# Shaping a minibinder for a DUF2513 protein

The target is a DUF2513 domain-containing protein from Pseudomonadota.

Target sequence: MKRDMDLIRELMLKLESLPMEYGDNVHIAPNSSEVHVDGYSFDQIGYHLDLIVQAGFTERSKSHPAIGFMFRGLSWSGHDFLDSVRSPDVWGRTKQIASEAGGFTVDLLVLAAKSFLEAKIKGLIG

Starting binder: HTEEEKEQEAIKEDLEFLMELIMTILSLMQGKFSVEGDEEKANFFKGQYALAVNSFNYYDKKGFTKENALKLLAVFSGILDKVEAAL

Backbone model:
């Protein structure tokens, strides 16, 4: 299953918005209404929740349920990531640039950027 | 408008486009390493994002002469080299 960074962002926004008090420990499962995202299956949400936990974006929990995870809040690095992608305008422009590049991988975006940069250097040197 | 002002405006537009592409690439790299749990690399590319923004703003204040544009392009080239090395 491919990583979907739109789903990662949406799930993290939903986790941030949960009404949490200090010391709370909430069970989050892929079918929980709190993490429902239209257009994504149980398996897609579950896979991406696992990626979020593996990335260290949530506070560590000592409980390990068979399905989902125990959520205690976003970690410091989870907040840092979400802050960098929070703006819908920034995220929308990021997706637009990737779409205009033909949905290329980061490798191909780098190649395109280096080609553009090299052309501009040549134009300036003359 | 003078010929110099028209040239600098054209240079700025090209640098703005490249800046957006650089910011997109760096956001993807930060997200990639954050999801992988590599906080050191995620923080490194967060720093590169700040470098790109700060460098653009610095030269925007000085004006996008050909000399200043080449200096900013060198900063962007260094950033792209670091991204490529991490892929």
């Amino acid at each position: 299953m491919k990583r979907d960074m739109d789903l990662i962002r949406e799930l993290m926004l939903k986790l941030e918005s949960l009404p949490m008090e200090y010391g709370d420990n909430v069970h989050i499962a892929p079918n929980s209404s709190e993490v429902h995202v239209d257009g994504y299956s149980f398996d897609q949400i579950g896979y991406h929740l696992d990626l979020i936990v593996q990335a260290g974006f949530t506070e560590r929990s000592k409980s390990h349920p068979a399905i989902g995870f125990m959520f205690r809040g976003l970690s410091w690095s989870g907040h840092d990531f979400l802050d960098s992608v929070r703006s819908p305008d920034v995220w929308g422009r990021t997706k637009q640039i990737a779409s205009e590049a033909g949905g290329f991988t980061v490798d191909l975006l780098v190649l395109a950027a280096k080609s553009f940069l090299e052309a501009k250097i040549k134009g300036l040197i003359g | 408008h003078t010929e110099e002002e028209k040239e600098q405006e054209a240079i700025k537009e090209d640098l703005e486009f490249l800046m957006e592409l650089i910011m997109t690439i760096l956001s993807l790299m930060q997200g990639k390493f954050s999801v992988e749990g590599d906080e050191e690399k995620a923080n490194f590319f967060k720093g590169q994002y700040a470098l790109a923004v700060n460098s653009f703003n610095y030269y925007d204040k000085k004006g996008f002469t050909k000399e200043n544009a080449l200096k900013l392009l060198a900063v962007f080239s260094g950033i792209l080299d670091k991204v490529e090395a991490a892929l």

Every structure and binding effect described here is a computed prediction, and nothing has been measured.

## Facing the target's helices

The first variant is L73Y, in binder helix 3, and it is predicted to perform better against the target than the starting design. Leucine already lies against target L117, K120 and I121. Tyrosine keeps those partners and reaches L124, so its ring probably covers this largely nonpolar patch more fully. The binder also repositions, bringing its F17 to target R93 and I97 and its E20 to target V90. This variant becomes the reference, the best design so far and the base for further mutations.

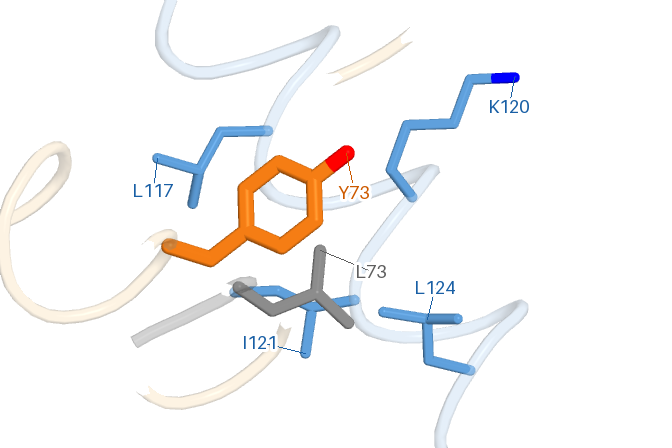
L73Y among target L117, K120, I121 and L124, with the old side chain gray, the new one orange and target residues blue. Dashes in these pictures mark polar contacts in a single prediction; the text goes by what most predictions agree on, which may be fewer bonds.

With T24I, in helix 1, the binder is expected to bind far more avidly. Threonine meets only target F81, whereas isoleucine also reaches S84, V85, T94 and F104. Trading a hydroxyl for more hydrocarbon likely suits these aromatic and aliphatic neighbors. Hydrogen bonds also appear from binder Q30 to target D80 and from binder Y49 to the D80 backbone. T24I joins the reference.

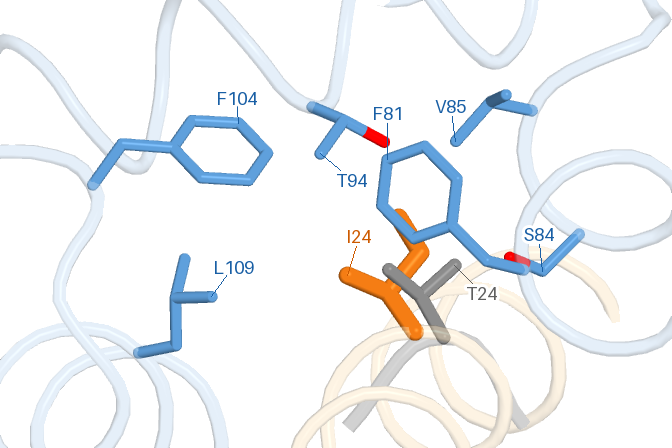
T24I with target F81, S84, V85, T94, F104 and L109.

## Around target L124

The binder bearing A69I, in helix 3, is modelled to engage the target about as tightly as the reference. Alanine only grazes target L124, and isoleucine settles against it. However, binder I11 and Y73 lose L124, and binder L70 loses target I121, so the gain may simply be offset. A69 stays.

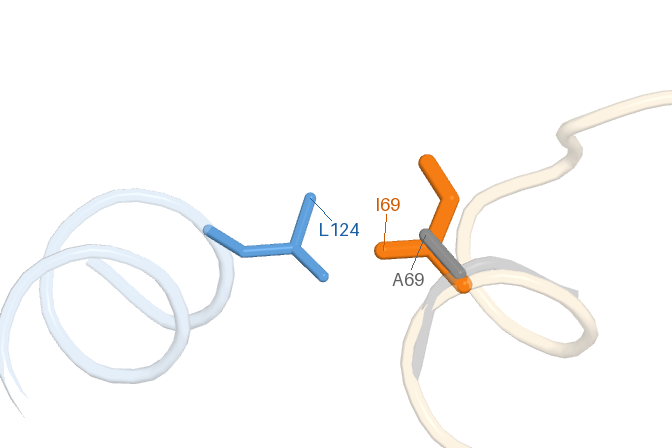
A69I beside target L124.

One position along, the L70W form is predicted to perform on a par with the reference. Leucine touches target I121 and L124, while tryptophan keeps only I121 and binder A69 picks up L124. The large ring seems to redistribute the packing without improving it, and leucine is retained.

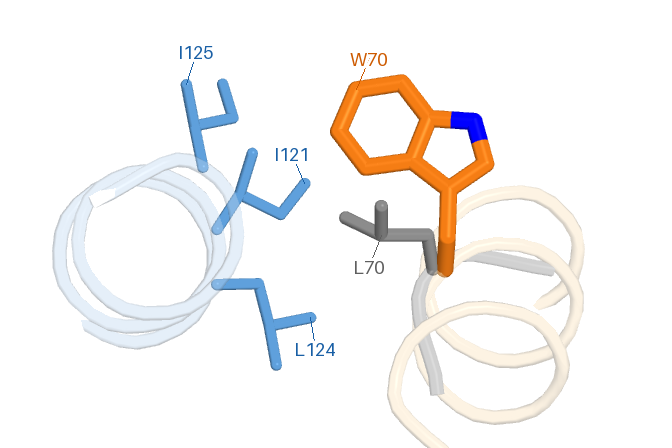
L70W near target I121, L124 and I125.

## Along binder helix 1, and L80 on helix 3

With F17A/L80V, the binder is expected to bind far less avidly. Its F17 spans target R93, T94, I97 and F116, of which alanine keeps only F116. Valine at binder position 80 holds target K114 but exchanges A113 for L117. The binder changes position, and a new salt bridge from its E20 to target R93 does not rescue it. Losing the ring is a plausible cause, but the two mutations cannot be separated, and neither is kept.

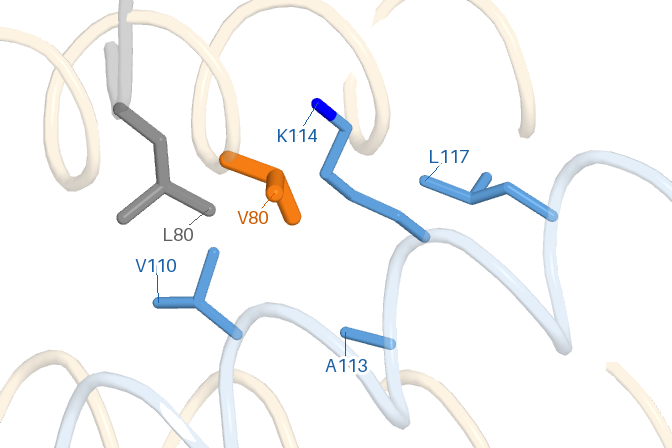
L80V with target V110, A113, K114 and L117.

The binder bearing F17W is predicted to engage the target far less tightly than the reference. Tryptophan preserves contact with target R93, I97 and F116 but loses T94. That modest change does not explain so large a drop, though the bulkier ring may fit poorly where phenylalanine sits. F17 remains.

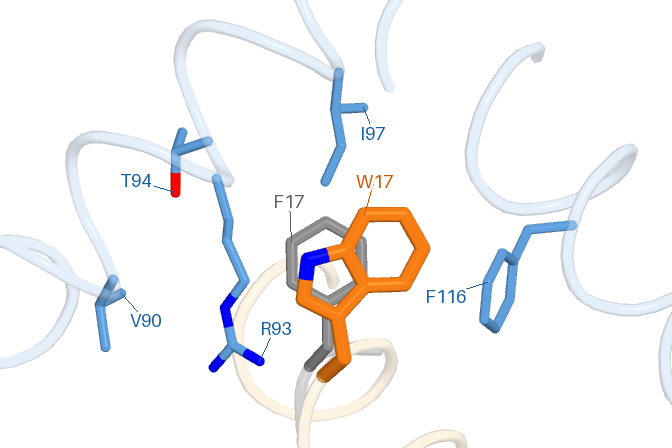
F17W with target V90, R93, T94, I97 and F116.

Against the target, the I24V/Q30K form is computed to perform worse than the reference. Valine, a carbon shorter, keeps target F81 and F104 but gives up S84, V85 and T94. Lysine lies along target W76 and S77 without glutamine's hydrogen bond to D80, and it forms no salt bridge there despite the opposite charges. Either the thinner packing or the missing bond could be responsible. Both mutations are dropped.

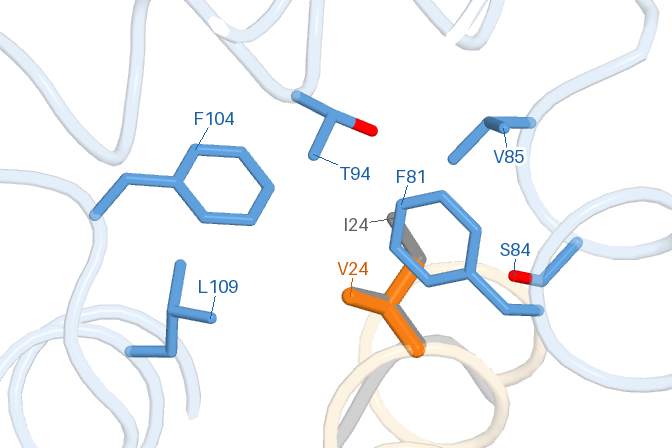
I24V with target F81, S84, V85, T94, F104 and L109.

With L28I/L80T, the prediction is that the binder may well bind less avidly. Binder L28 touches target F57, F81 and V106, while isoleucine keeps only V106. Threonine at position 80 retains target K114 but loses A113, and binder I24 parts from target F104. Both replacements branch close to the backbone and may lack leucine's reach, though their separate effects are unknown. The leucines stay.

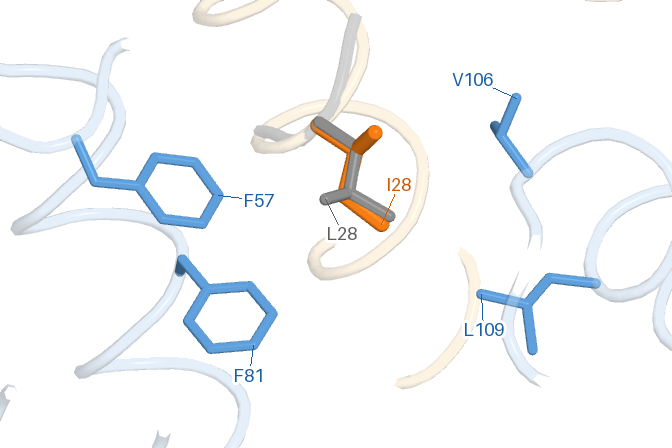
L28I near target F57, F81, V106 and L109.

The binder bearing Q30I/G31E is modelled to engage the target far less tightly than the reference. Glutamine's contact with target S77 and hydrogen bond to D80 disappear, as does glycine's light touch on A55, G56 and S77. Neither new residue finds a lasting partner. The binder moves, its F17 losing target T94 and its I24 losing target F81 and S84, which suggests that the disturbance spreads along helix 1. The pair is discarded.

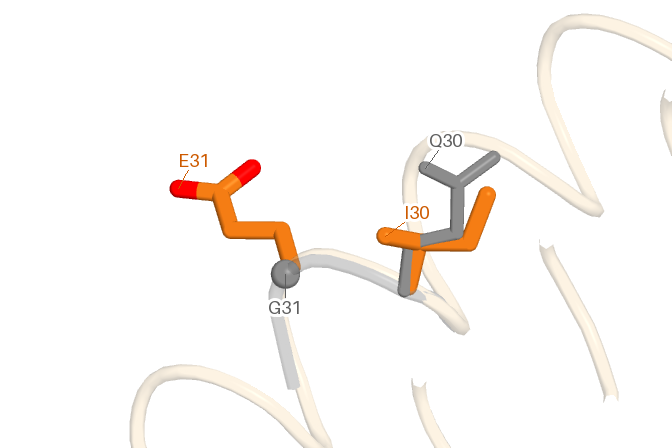
Q30I/G31E with the old binder overlaid on the new pose and no target residue near enough to draw.

## Binder serines at the interface

The S77A form, altered in helix 3, is predicted to perform on a par with the reference. Both serine and alanine rest against target L117, so the hydroxyl appears to contribute little. Binder L70 gains target I125 without evident benefit, and the reference is unchanged.

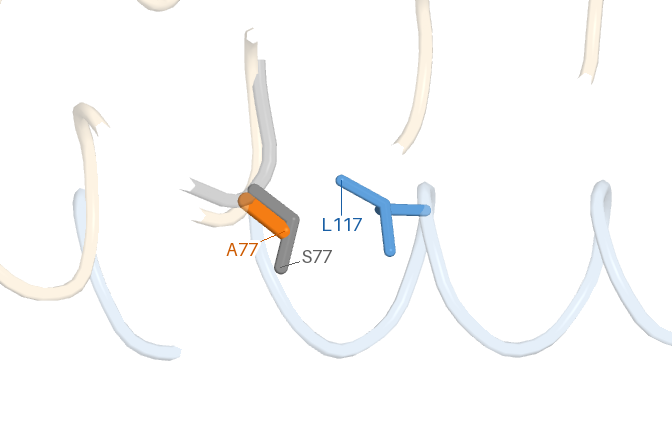
Binder S77A beside target L117.

With S27A, in helix 1, the binder is expected to bind much as before. Alanine keeps serine's contacts with target D80 and F81, and binder L70 again reaches target I125. Either small side chain seems adequate here, and serine is retained.

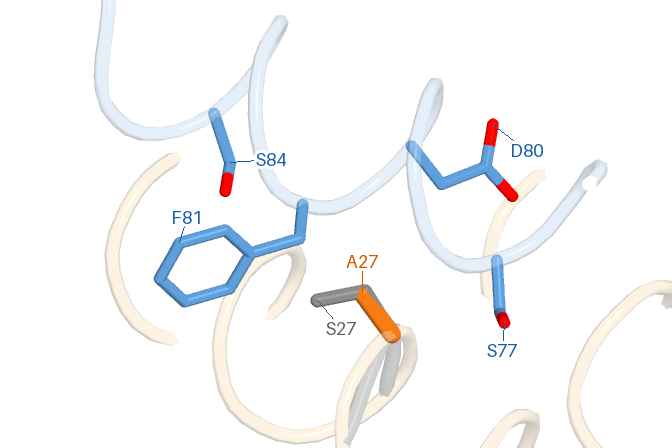
S27A with target S77, D80, F81 and S84.

## The flanks of the binding site

The binder bearing E20Y/K46R is predicted to engage the target more tightly than the reference. In helix 1, glutamate touches target V90, while tyrosine covers both V90 and S84. In helix 2, arginine lies against target W76 just as lysine does. The broad, uncharged ring is a plausible source of the gain, although arginine also pairs well with aromatic residues. Both mutations enter the reference.

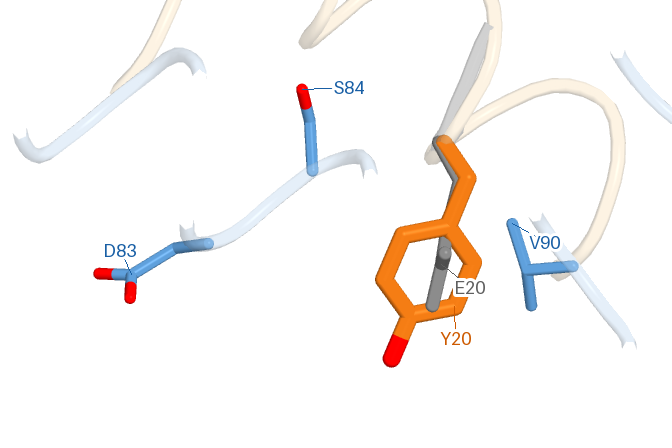
E20Y near target D83, S84 and V90.

Tried on this updated background, the L70W form is computed to perform about as well as the reference. Leucine's contacts with target I121 and L124 dwindle to a glancing one with L124, while binder K66 and A69 come to rest on that residue. Neighbors again seem to compensate, and L70 stays.

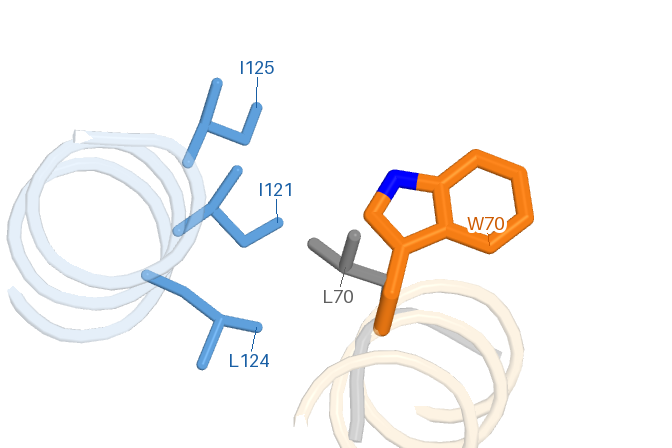
L70W with target I121, L124 and I125.

With G31N, in helix 1, the binder is expected to bind less avidly. Glycine only skims target A55, G56 and S77. Asparagine lies against A55, G56 and F57 and forms hydrogen bonds to the A55 backbone and to S77, but binder L28 loses target F57. The added side chain may crowd out useful packing, or its new bonds may not repay the cost of shedding water. Glycine is kept.

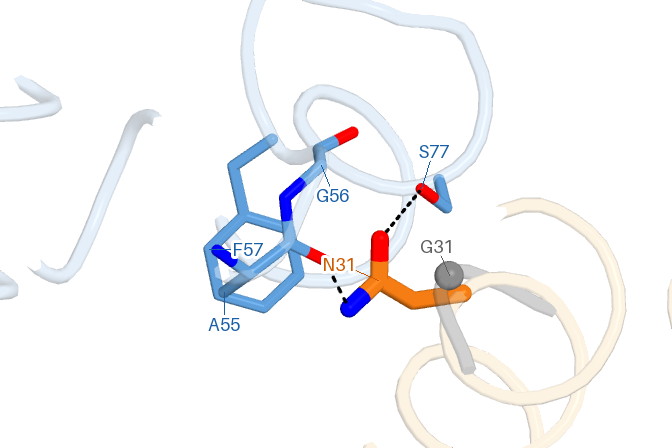
G31N with target A55, G56, F57 and S77.

The binder bearing V35Q/K41M is modelled to engage the target as tightly as the reference. At the end of helix 1, valine's backbone hydrogen bond to target R60 gives way to glutamine's bonds to the backbone of V53 and Q54, plus contact with Q54 and G56. This looks like an even trade. Binder position 41, in helix 2, has no persistent target partner as lysine or methionine. Neither mutation is adopted.

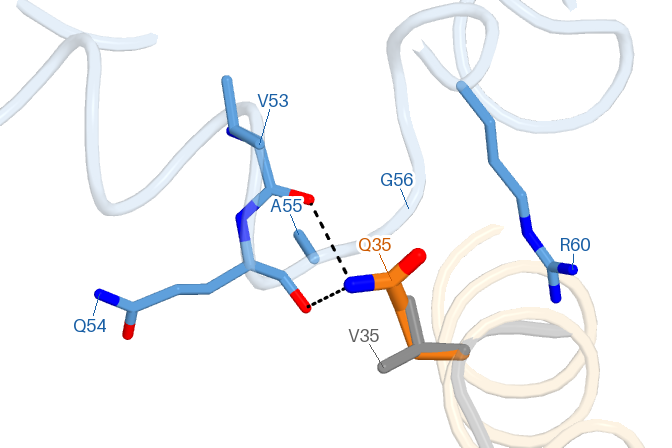
V35Q near target V53, Q54, A55, G56 and R60.

## Near target L109, W76 and A55

Against the target, the I25P form is predicted to perform on a par with the reference. Isoleucine touches target L109 and V110, while proline keeps L109 and binder L80 takes up V110. Binder I24 gains target L109 but loses S84 and T94. Proline usually strains a helix, and the contacts do not explain why helix 1 tolerates it. I25 remains.

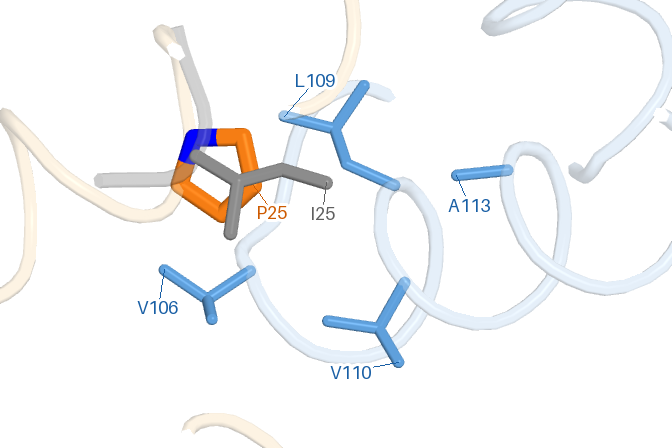
I25P with target V106, L109, V110 and A113.

With R46K/S55A, both in helix 2, the binder is expected to bind just as before. Lysine meets target W76 as arginine does, and binder position 55 makes no sustained contact in either form. This points toward Y20 as the source of the earlier gain, although the accompanying S55A prevents a clean test. The reference keeps R46 and S55.

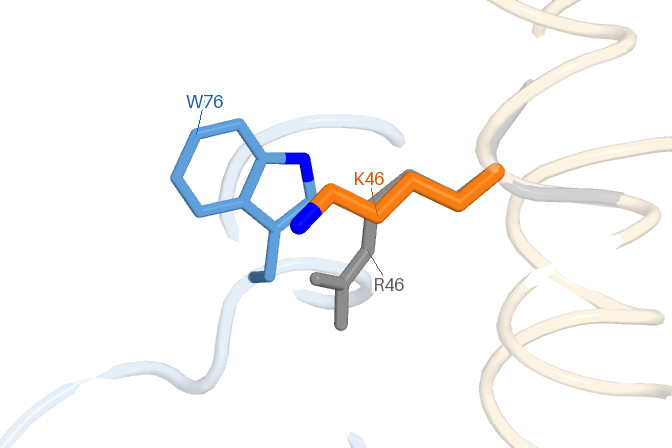
R46K beside target W76.

The binder bearing K32L/F76M is predicted to engage the target about as tightly as the reference. Before and after, position 32 in helix 1 merely brushes target A55, and position 76 in helix 3 brushes target L117. Both are probably too marginal for these swaps to matter, and neither mutation is carried forward.

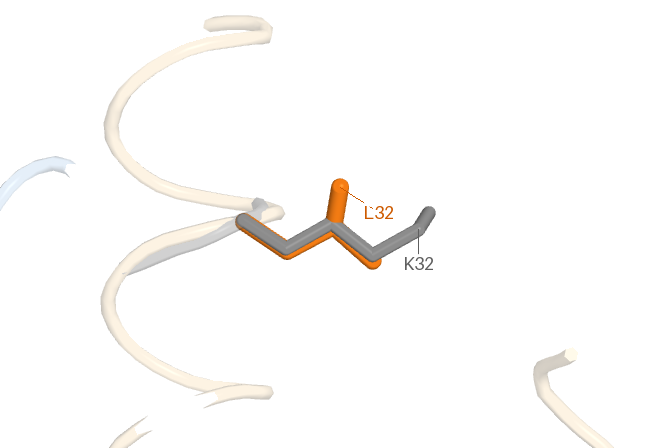
K32L, with no target residue close enough to show.

## What this target wants from a binder

The best design overall carries E20Y/T24I/K46R/L73Y. It is predicted to bind far better than the starting design, and its interface is modelled with confidence.

Final binder: HTEEEKEQEAIKEDLEFLMYLIMIILSLMQGKFSVEGDEEKANFFRGQYALAVNSFNYYDKKGFTKENALKLYAVFSGILDKVEAAL

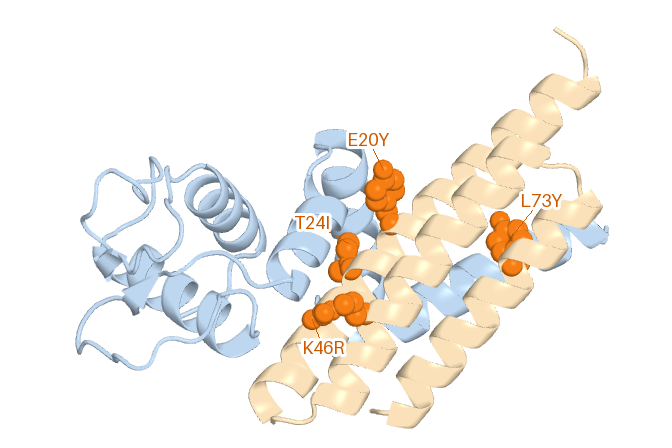
The whole final complex, with the target pale blue, the binder pale orange and side chains that differ from the start as orange spheres.

The predictions favor well-fitted hydrophobic side chains on binder helices 1 and 3. The clearest gains come from isoleucine at 24, among target F81, V85 and F104, and tyrosine at 73, along target L117 to L124. Phenylalanine is preferred at binder position 17, against target I97 and F116. Paired mutations give less direct support to tyrosine at 20, leucines at 28 and 80, and a glutamine at 30 that hydrogen bonds to target D80. The model also retains salt bridges from binder D14 to target K120 and from binder D81 and E84 to target K114, though no variant tests them.

The predictions argue against tryptophan at binder position 17 and asparagine in place of G31. With less certainty about the individual mutations, they also discourage smaller side chains at 17, 24 and 80, and glutamate at 31. Extra bulk at 69 or 70 brings no computed benefit, while 27 and 77 accept serine or alanine and 46 appears to accept lysine or arginine. New contacts seem most useful when they extend the hydrophobic face without displacing a neighbor that already fits.